Minibinder design against a Pseudomonas GNAT family N-acetyltransferase

The target is a GNAT family N-acetyltransferase from Pseudomonas.

Target sequence: MSHDALACEHWVESLKDGSHVLVRPLRPEDREREVEFIRSLSPETRHFFCTIKEVSPTLLDHRMKVDYKTKMAYVALVYRDGELVEIGISRYAAAEDAGVCEFAVTLADGWDEPGLGEVLLRHLIDSAHDNGCKRMCSIDAVANLRMQRQARELRFSGR

Starting binder sequence: GLSHRFDPEEDLRQLLIIAGLIRGGFRYRAKERLAMLFPDASARVIDEIFREAREAARLRSARARRRALERLRDEAREMLLADQ

All structures and binding effects described here are computed, and none is measured.

Step 1 is Y28E/R33F/R58E. In the binder's second helix, Tyr28 packs and hydrogen-bonds with target His62 and Glu102 and rests on Ala93. Binder Arg33 and Arg58 only graze target Phe48 and Glu96, respectively. Following these mutations, the binder is predicted to bind less tightly, and the starting design remains the current lead. No reliable pose emerges. Trading a ring for a carboxylate beside Glu102 may be costly, but the three effects cannot be separated.

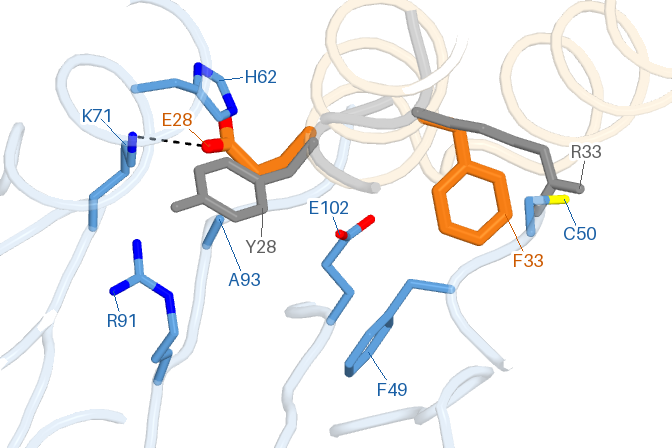
Y28E and R33F near target Phe49, His62, Ala93 and Glu102, with old side chains gray, new ones orange and target residues blue. Each close-up shows one of several predicted models, with close polar atoms joined by dashes; the description keeps to bonds found in a majority of the models.

Step 2, Y28H, changes only the tyrosine lying against target His62, Ala93 and Glu102. As a result, predicted affinity drops. The variant has no dependable placement, so the cause is unclear; in this sequence, the smaller ring may be too little to hold the binder in position.

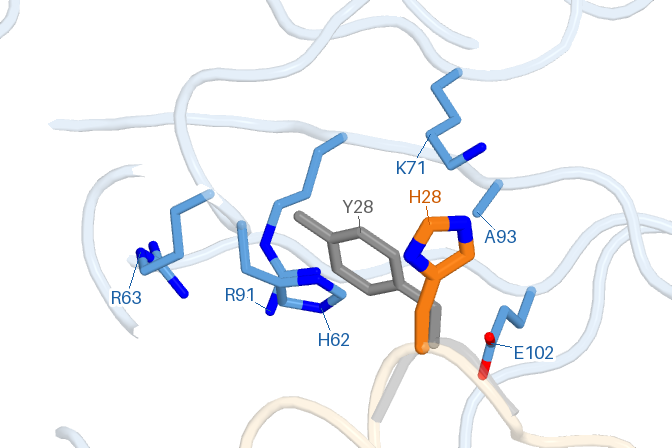
Y28H overlaid on the earlier pose, with target His62, Ala93 and Glu102.

Step 3 is E32V. Binder Glu32, in the second helix, forms salt bridges with target Arg63 and Arg91 and packs against Phe49, Leu59 and His62. The variant's computed affinity comes out far behind that of the current lead. Its pose is uncertain, but valine cannot pair with arginine, which probably leaves those positive charges without a partner.

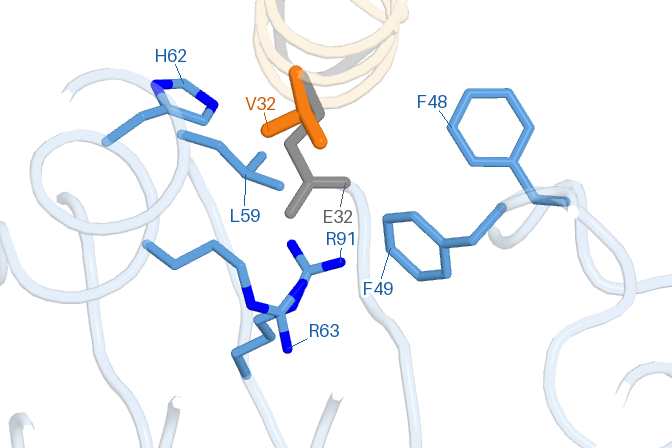
E32V overlaid on the earlier pose, with target Leu59, His62, Arg63 and Arg91.

Step 4, A35Q, alters a second-helix alanine that sits against target Leu59. The variant's modelled engagement with the target likely fades. No convincing complex is found, and a long polar side chain may fit poorly where a methyl group meets a leucine.

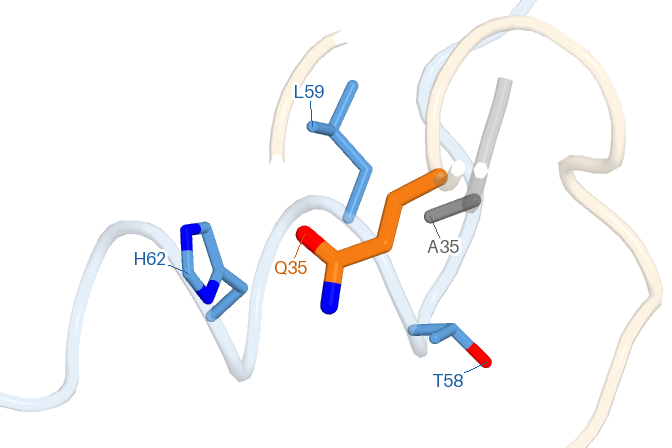
A35Q with target Thr58, Leu59 and His62.

Step 5, E32D, shortens the glutamate that pairs with target Arg63 and Arg91. Relative to the current lead, it is predicted to bind far worse, and its placement is unresolved. Charge alone seems insufficient: aspartate has less reach and is also less suited to a helix.

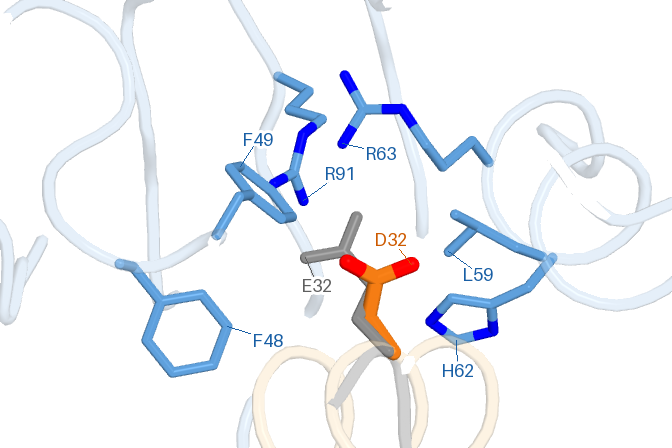
E32D overlaid on the earlier pose, with target His62, Arg63 and Arg91.

Step 6 is R27Q/R33Y/A41V. Binder Arg27 forms a salt bridge with target Glu96, Arg33 brushes Phe48, and the backbone of loop residue Ala41 hydrogen-bonds to Thr58. With these mutations in place, the binder is expected to bind worse. There is no trustworthy pose to inspect. Removing the charge at 27 or crowding the loop with valine could each contribute.

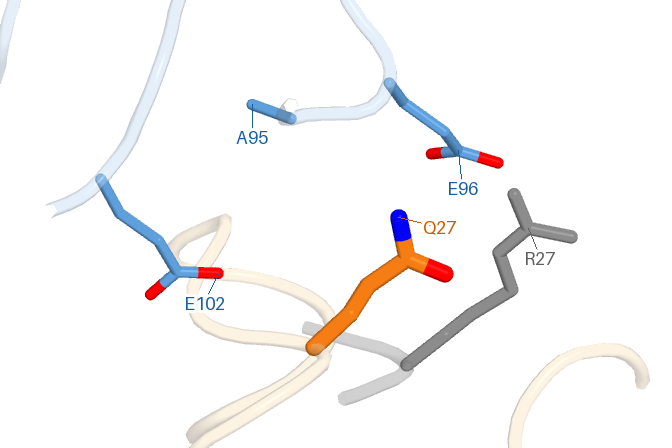
R27Q with target Ala95, Glu96 and Glu102.

Step 7, G24R, replaces a glycine in the first helix that has no steady contact with the target. Following G24R, the binder is predicted to bind far more tightly, and this variant becomes the current lead. Arg24 only skims target Ile139, too little to explain the gain. Replacing a flexible glycine may steady the helix and the adjoining loop.

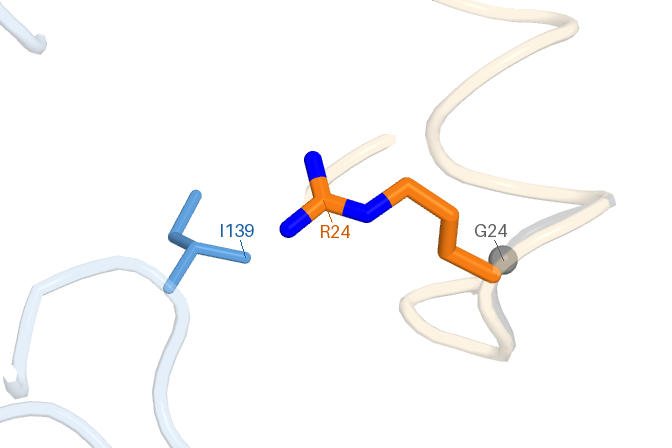
G24R with target Ile139.

Step 8 is Y28G. In the current lead, Tyr28 packs against target His62, Lys71 and Ala93 and hydrogen-bonds with His62, Arg91 and Glu102. As a result of the mutation, much of the predicted affinity is lost. No clear pose remains. Glycine removes all side-chain packing here and probably loosens the helix as well.

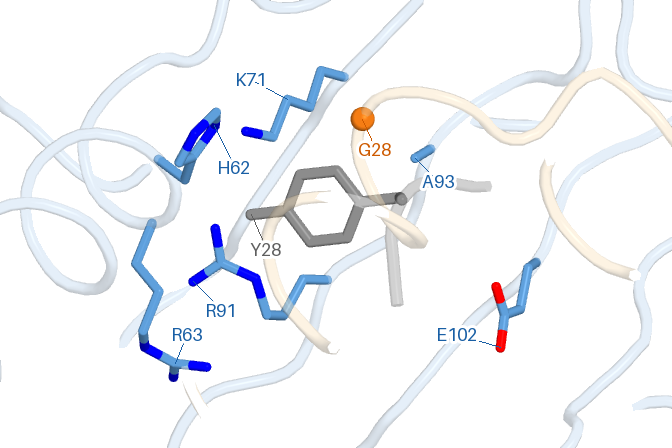
Y28G with target His62, Lys71, Arg91, Ala93 and Glu102.

Step 9, Y28F, removes just the hydroxyl from the same tyrosine, a hydrogen-bonding partner of target His62 and Arg91. The variant's computed affinity comes out behind that of the current lead. Phe28 packs against His62, Lys71, Arg91 and Ala93 and keeps its backbone bond to Glu102, but the hydrogen bonds with His62 and Arg91 disappear, as does that from binder Ala43 to target Thr58. Small packing gains elsewhere do not appear to compensate. These polar surroundings may prefer a ring with some polarity.

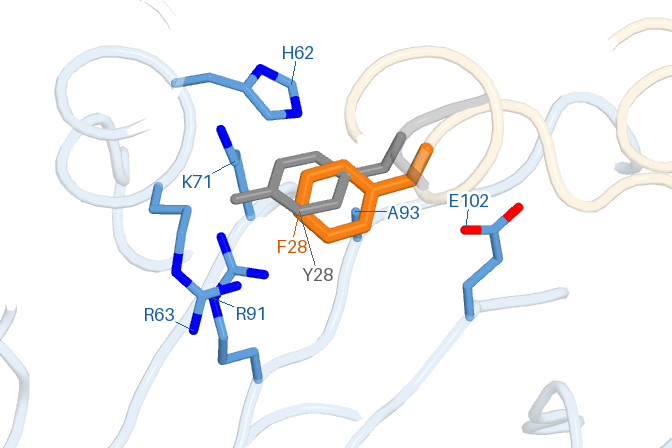
Y28F with target His62, Lys71, Arg91, Ala93 and Glu102.

Step 10, K31S, shortens a second-helix lysine that leans on target His62. Modelled engagement with the target likely weakens. Ser31 hydrogen-bonds to His62, and binder Ala35 and Pro39 pick up contacts with Thr58, but Tyr28 loses its hydrogen bonds with His62 and Ala43 its bond to Thr58. The new interactions seem a poor exchange for the old ones.

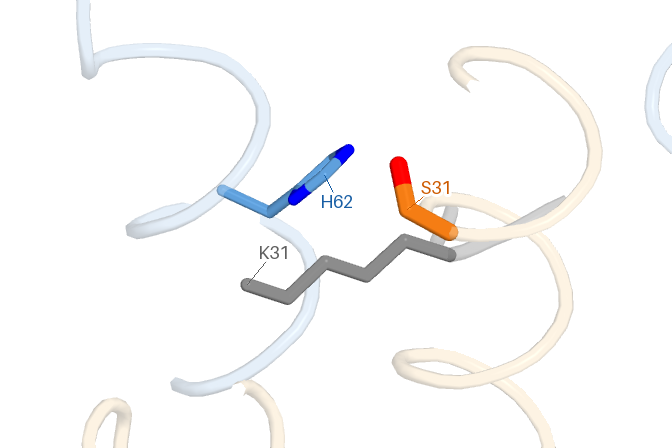
K31S with target His62.

Step 11 is L21W/E32Y/M36W. Binder Leu21 packs against target Ile139, Glu32 touches His62 and pairs with Arg63, and Met36 lies against Phe49, Cys50, Ile52 and Leu59. Relative to the current lead, the variant is predicted to bind far worse. It finds no settled pose. Losing Glu32 could be enough, given steps 3 and 5, so the tryptophans cannot be judged individually.

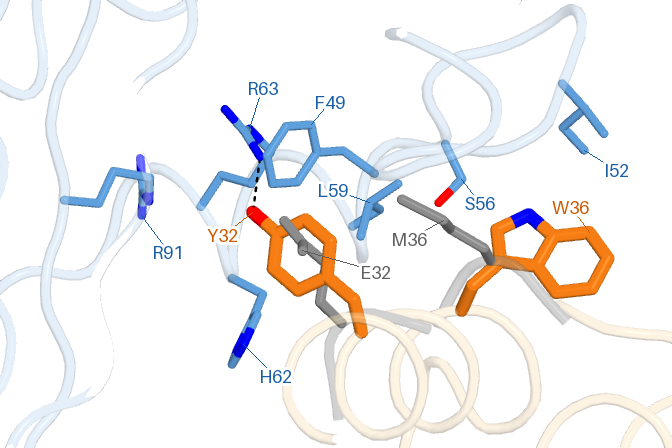
E32Y and M36W with target Phe49, Ile52, Leu59, His62 and Arg63.

Step 12 is R24M/A35S/A41L. Binder Arg24 grazes target Ile139, Ala35 rests on Leu59, and the Ala41 backbone bonds to Thr58. With these mutations in place, expected binding is much weaker, and the complex cannot be modelled reliably. Removing the arginine, putting a hydroxyl against Leu59 and enlarging the loop residue are all possible causes.

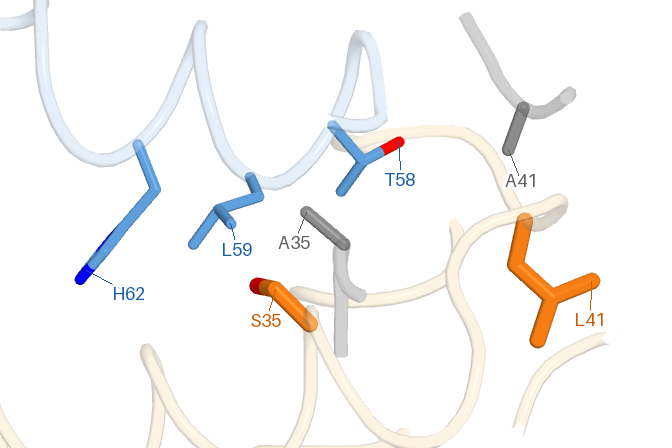
A35S and A41L with target Thr58, Leu59 and His62.

Step 13 is R24E/E32K/M36H. It changes the arginine near target Ile139, the glutamate paired with Arg63, and the methionine on the hydrophobic patch around Phe49 and Leu59. Following these mutations, the binder is predicted to bind far less tightly. Its placement is uncertain. Lys32 would face positive charge and His36 would bring polarity to a greasy surface, though neither effect is separated from the charge reversal at 24.

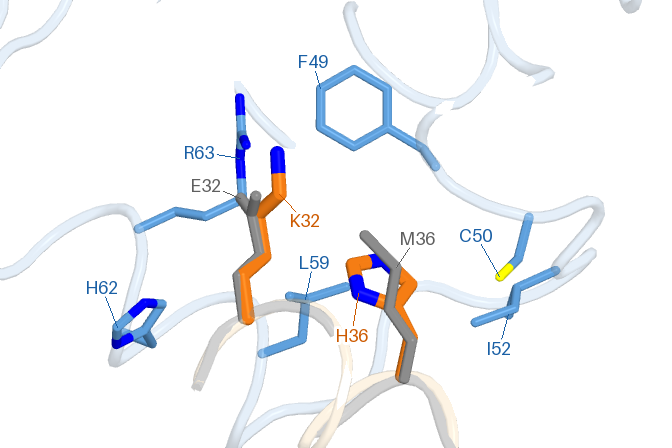
E32K and M36H overlaid on the earlier pose, with target Phe49, Ile52, Leu59 and Arg63.

Step 14 is Y28A/R29K/E32P, all in the second helix. Binder Tyr28 lies against target His62, Lys71 and Ala93, the Arg29 backbone bonds to Glu102, and Glu32 pairs with Arg63. As a result of these mutations, predicted affinity falls sharply, with no credible pose. The ring and the salt-bridging acid go together, and proline probably disrupts the helix.

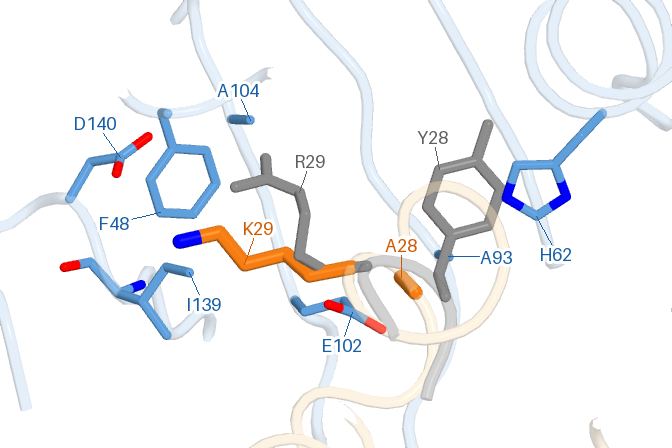
Y28A and R29K overlaid on the earlier pose, with target His62, Ala93, Glu102 and Ile139.

Step 15, K31H, revisits the lysine resting on target His62. The variant's computed affinity comes out below that of the current lead. His31 still packs against His62, and Glu32 gains contact with Leu59, but Tyr28 loses its hydrogen bonds with His62. The same loss accompanies K31S, suggesting that position 31 influences how its neighbor at 28 sits.

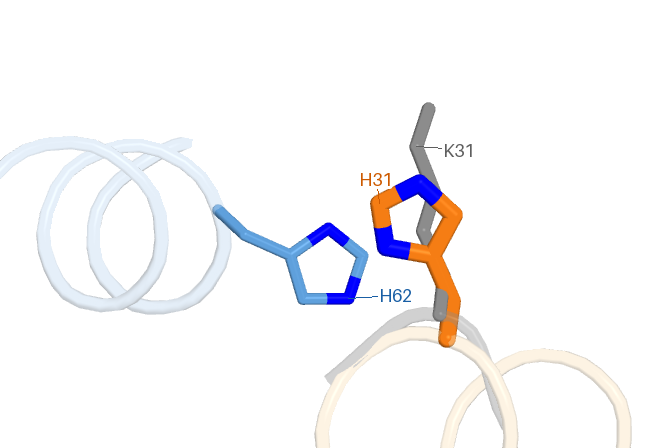
K31H with target His62.

Step 16 is F26R. Binder Phe26, in the loop between the first two helices, packs against target Glu102, Cys137 and Ile139. The variant's modelled engagement likely fades a great deal, and no firm pose is found. Although arginine could in principle pair with Glu102, the cysteine and isoleucine probably need a hydrophobic partner.

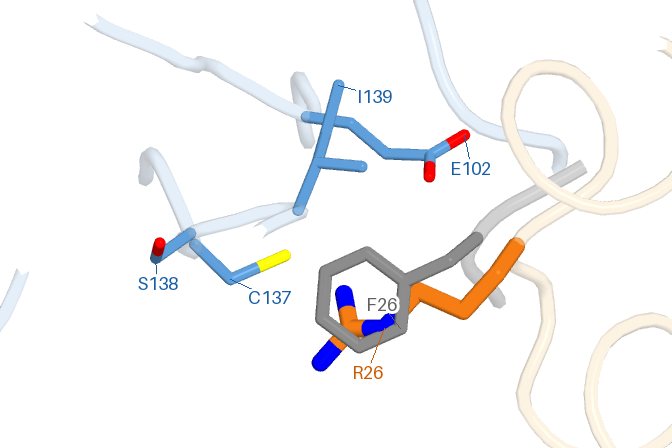
F26R with target Glu102, Cys137, Ser138 and Ile139.

Step 17 tries Y28H with Arg24 now present. The tyrosine being replaced contacts target His62, Lys71, Arg91, Ala93 and Glu102. Relative to the current lead, the variant is predicted to bind better, and it takes over as the lead. His28 packs against Lys71 and Ala93 and keeps a backbone bond to His62, while binder Arg29 trades its backbone bond to Glu102 for a salt bridge. These contacts do not clearly explain the gain. The same mutation is unfavorable in step 2, so a compact polar ring seems to help only once G24R is in place.

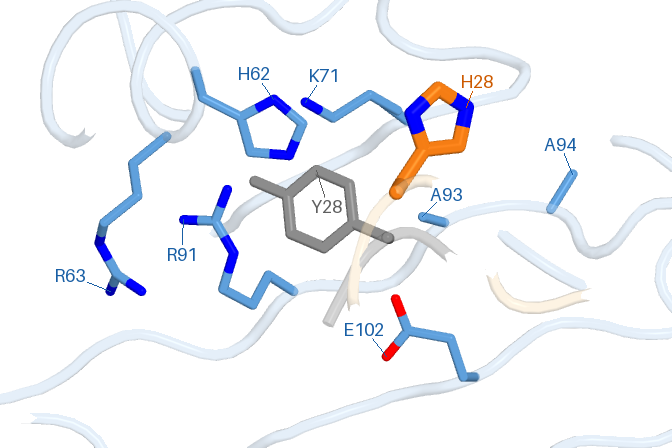
Y28H with target His62, Lys71, Ala93 and Glu102.

Step 18 is R29A/K31Y/A41G. Binder Arg29 packs and forms a salt bridge with target Glu102, Lys31 now only brushes His62, and the Ala41 backbone bonds to Thr58. With these mutations in place, the binder is expected to bind better, and all three are carried forward. The pose shifts. Tyr31 packs against Thr58 and His62, Gly41 keeps the bond to Thr58, and the backbones of Arg27, His28 and Ala29 hydrogen-bond to Glu102. Binder Gly25 and Phe26 lose contact with target Glu96 and Ala95, and His28 swaps its bond to His62 for packing. Broader packing at 31 and closer seating on Glu102 may both help, but no single mutation can be credited.

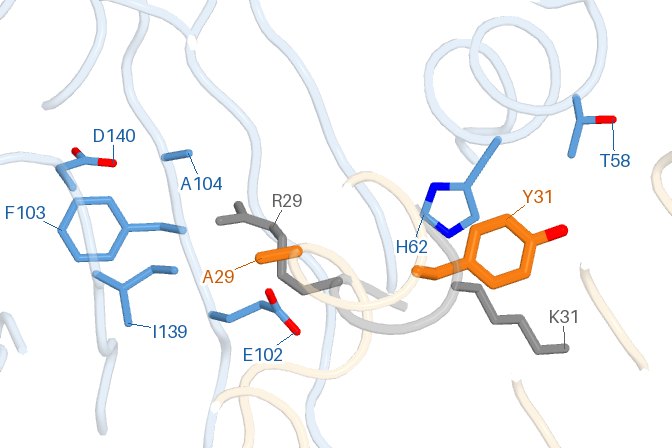
R29A and K31Y with target Thr58, His62 and Glu102.

The best design overall is the step 18 variant, carrying G24R/Y28H/R29A/K31Y/A41G. It has a confidently modelled interface and is predicted to bind far better than the starting design.

Final binder sequence: GLSHRFDPEEDLRQLLIIAGLIRRGFRHAAYERLAMLFPDGSARVIDEIFREAREAARLRSARARRRALERLRDEAREMLLADQ

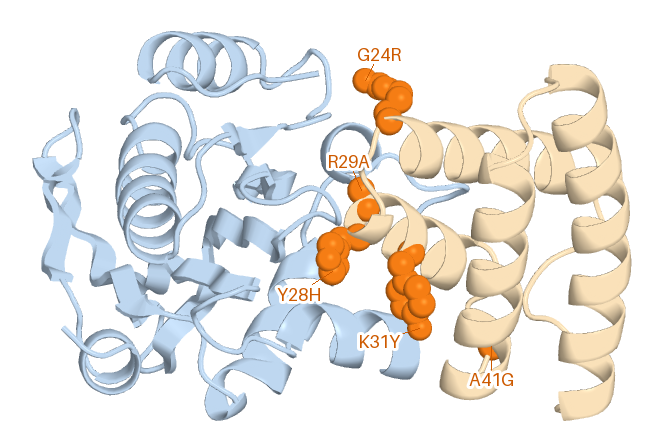
The whole final complex, with the target pale blue, the binder pale orange and side chains that differ from the start as orange spheres.

The predictions favor a binder whose second helix and preceding loop carry the interface. The clearest preferences are glutamate at 32, reaching target Arg63 and Arg91, and a hydrophobic ring at 26, against Cys137 and Ile139. Position 28 favors a polar ring beside His62 and Ala93: tyrosine in the starting sequence, histidine once Arg24 is present. Arginine at 24 gives the largest predicted gain, possibly through helix stability, even though it ends up near the like charge of target Arg159.

Around this core, the favored design keeps a small alanine at 35 against target Leu59 and hydrophobic side chains at 21, 36 and 37 against Ile139, Phe48, Phe49 and Leu59. The backbone of binder residues 27 to 29 meets Glu102, that of 41 and 43 meets Thr58, and Arg54 pairs with Glu96. Ala29, Tyr31 and Gly41 are supported only as a set. The predictions argue against shortening or neutralizing Glu32, putting arginine at 26, removing the ring or its polarity at 28, placing glutamine at 35, and using serine or histidine at 31 alongside Tyr28.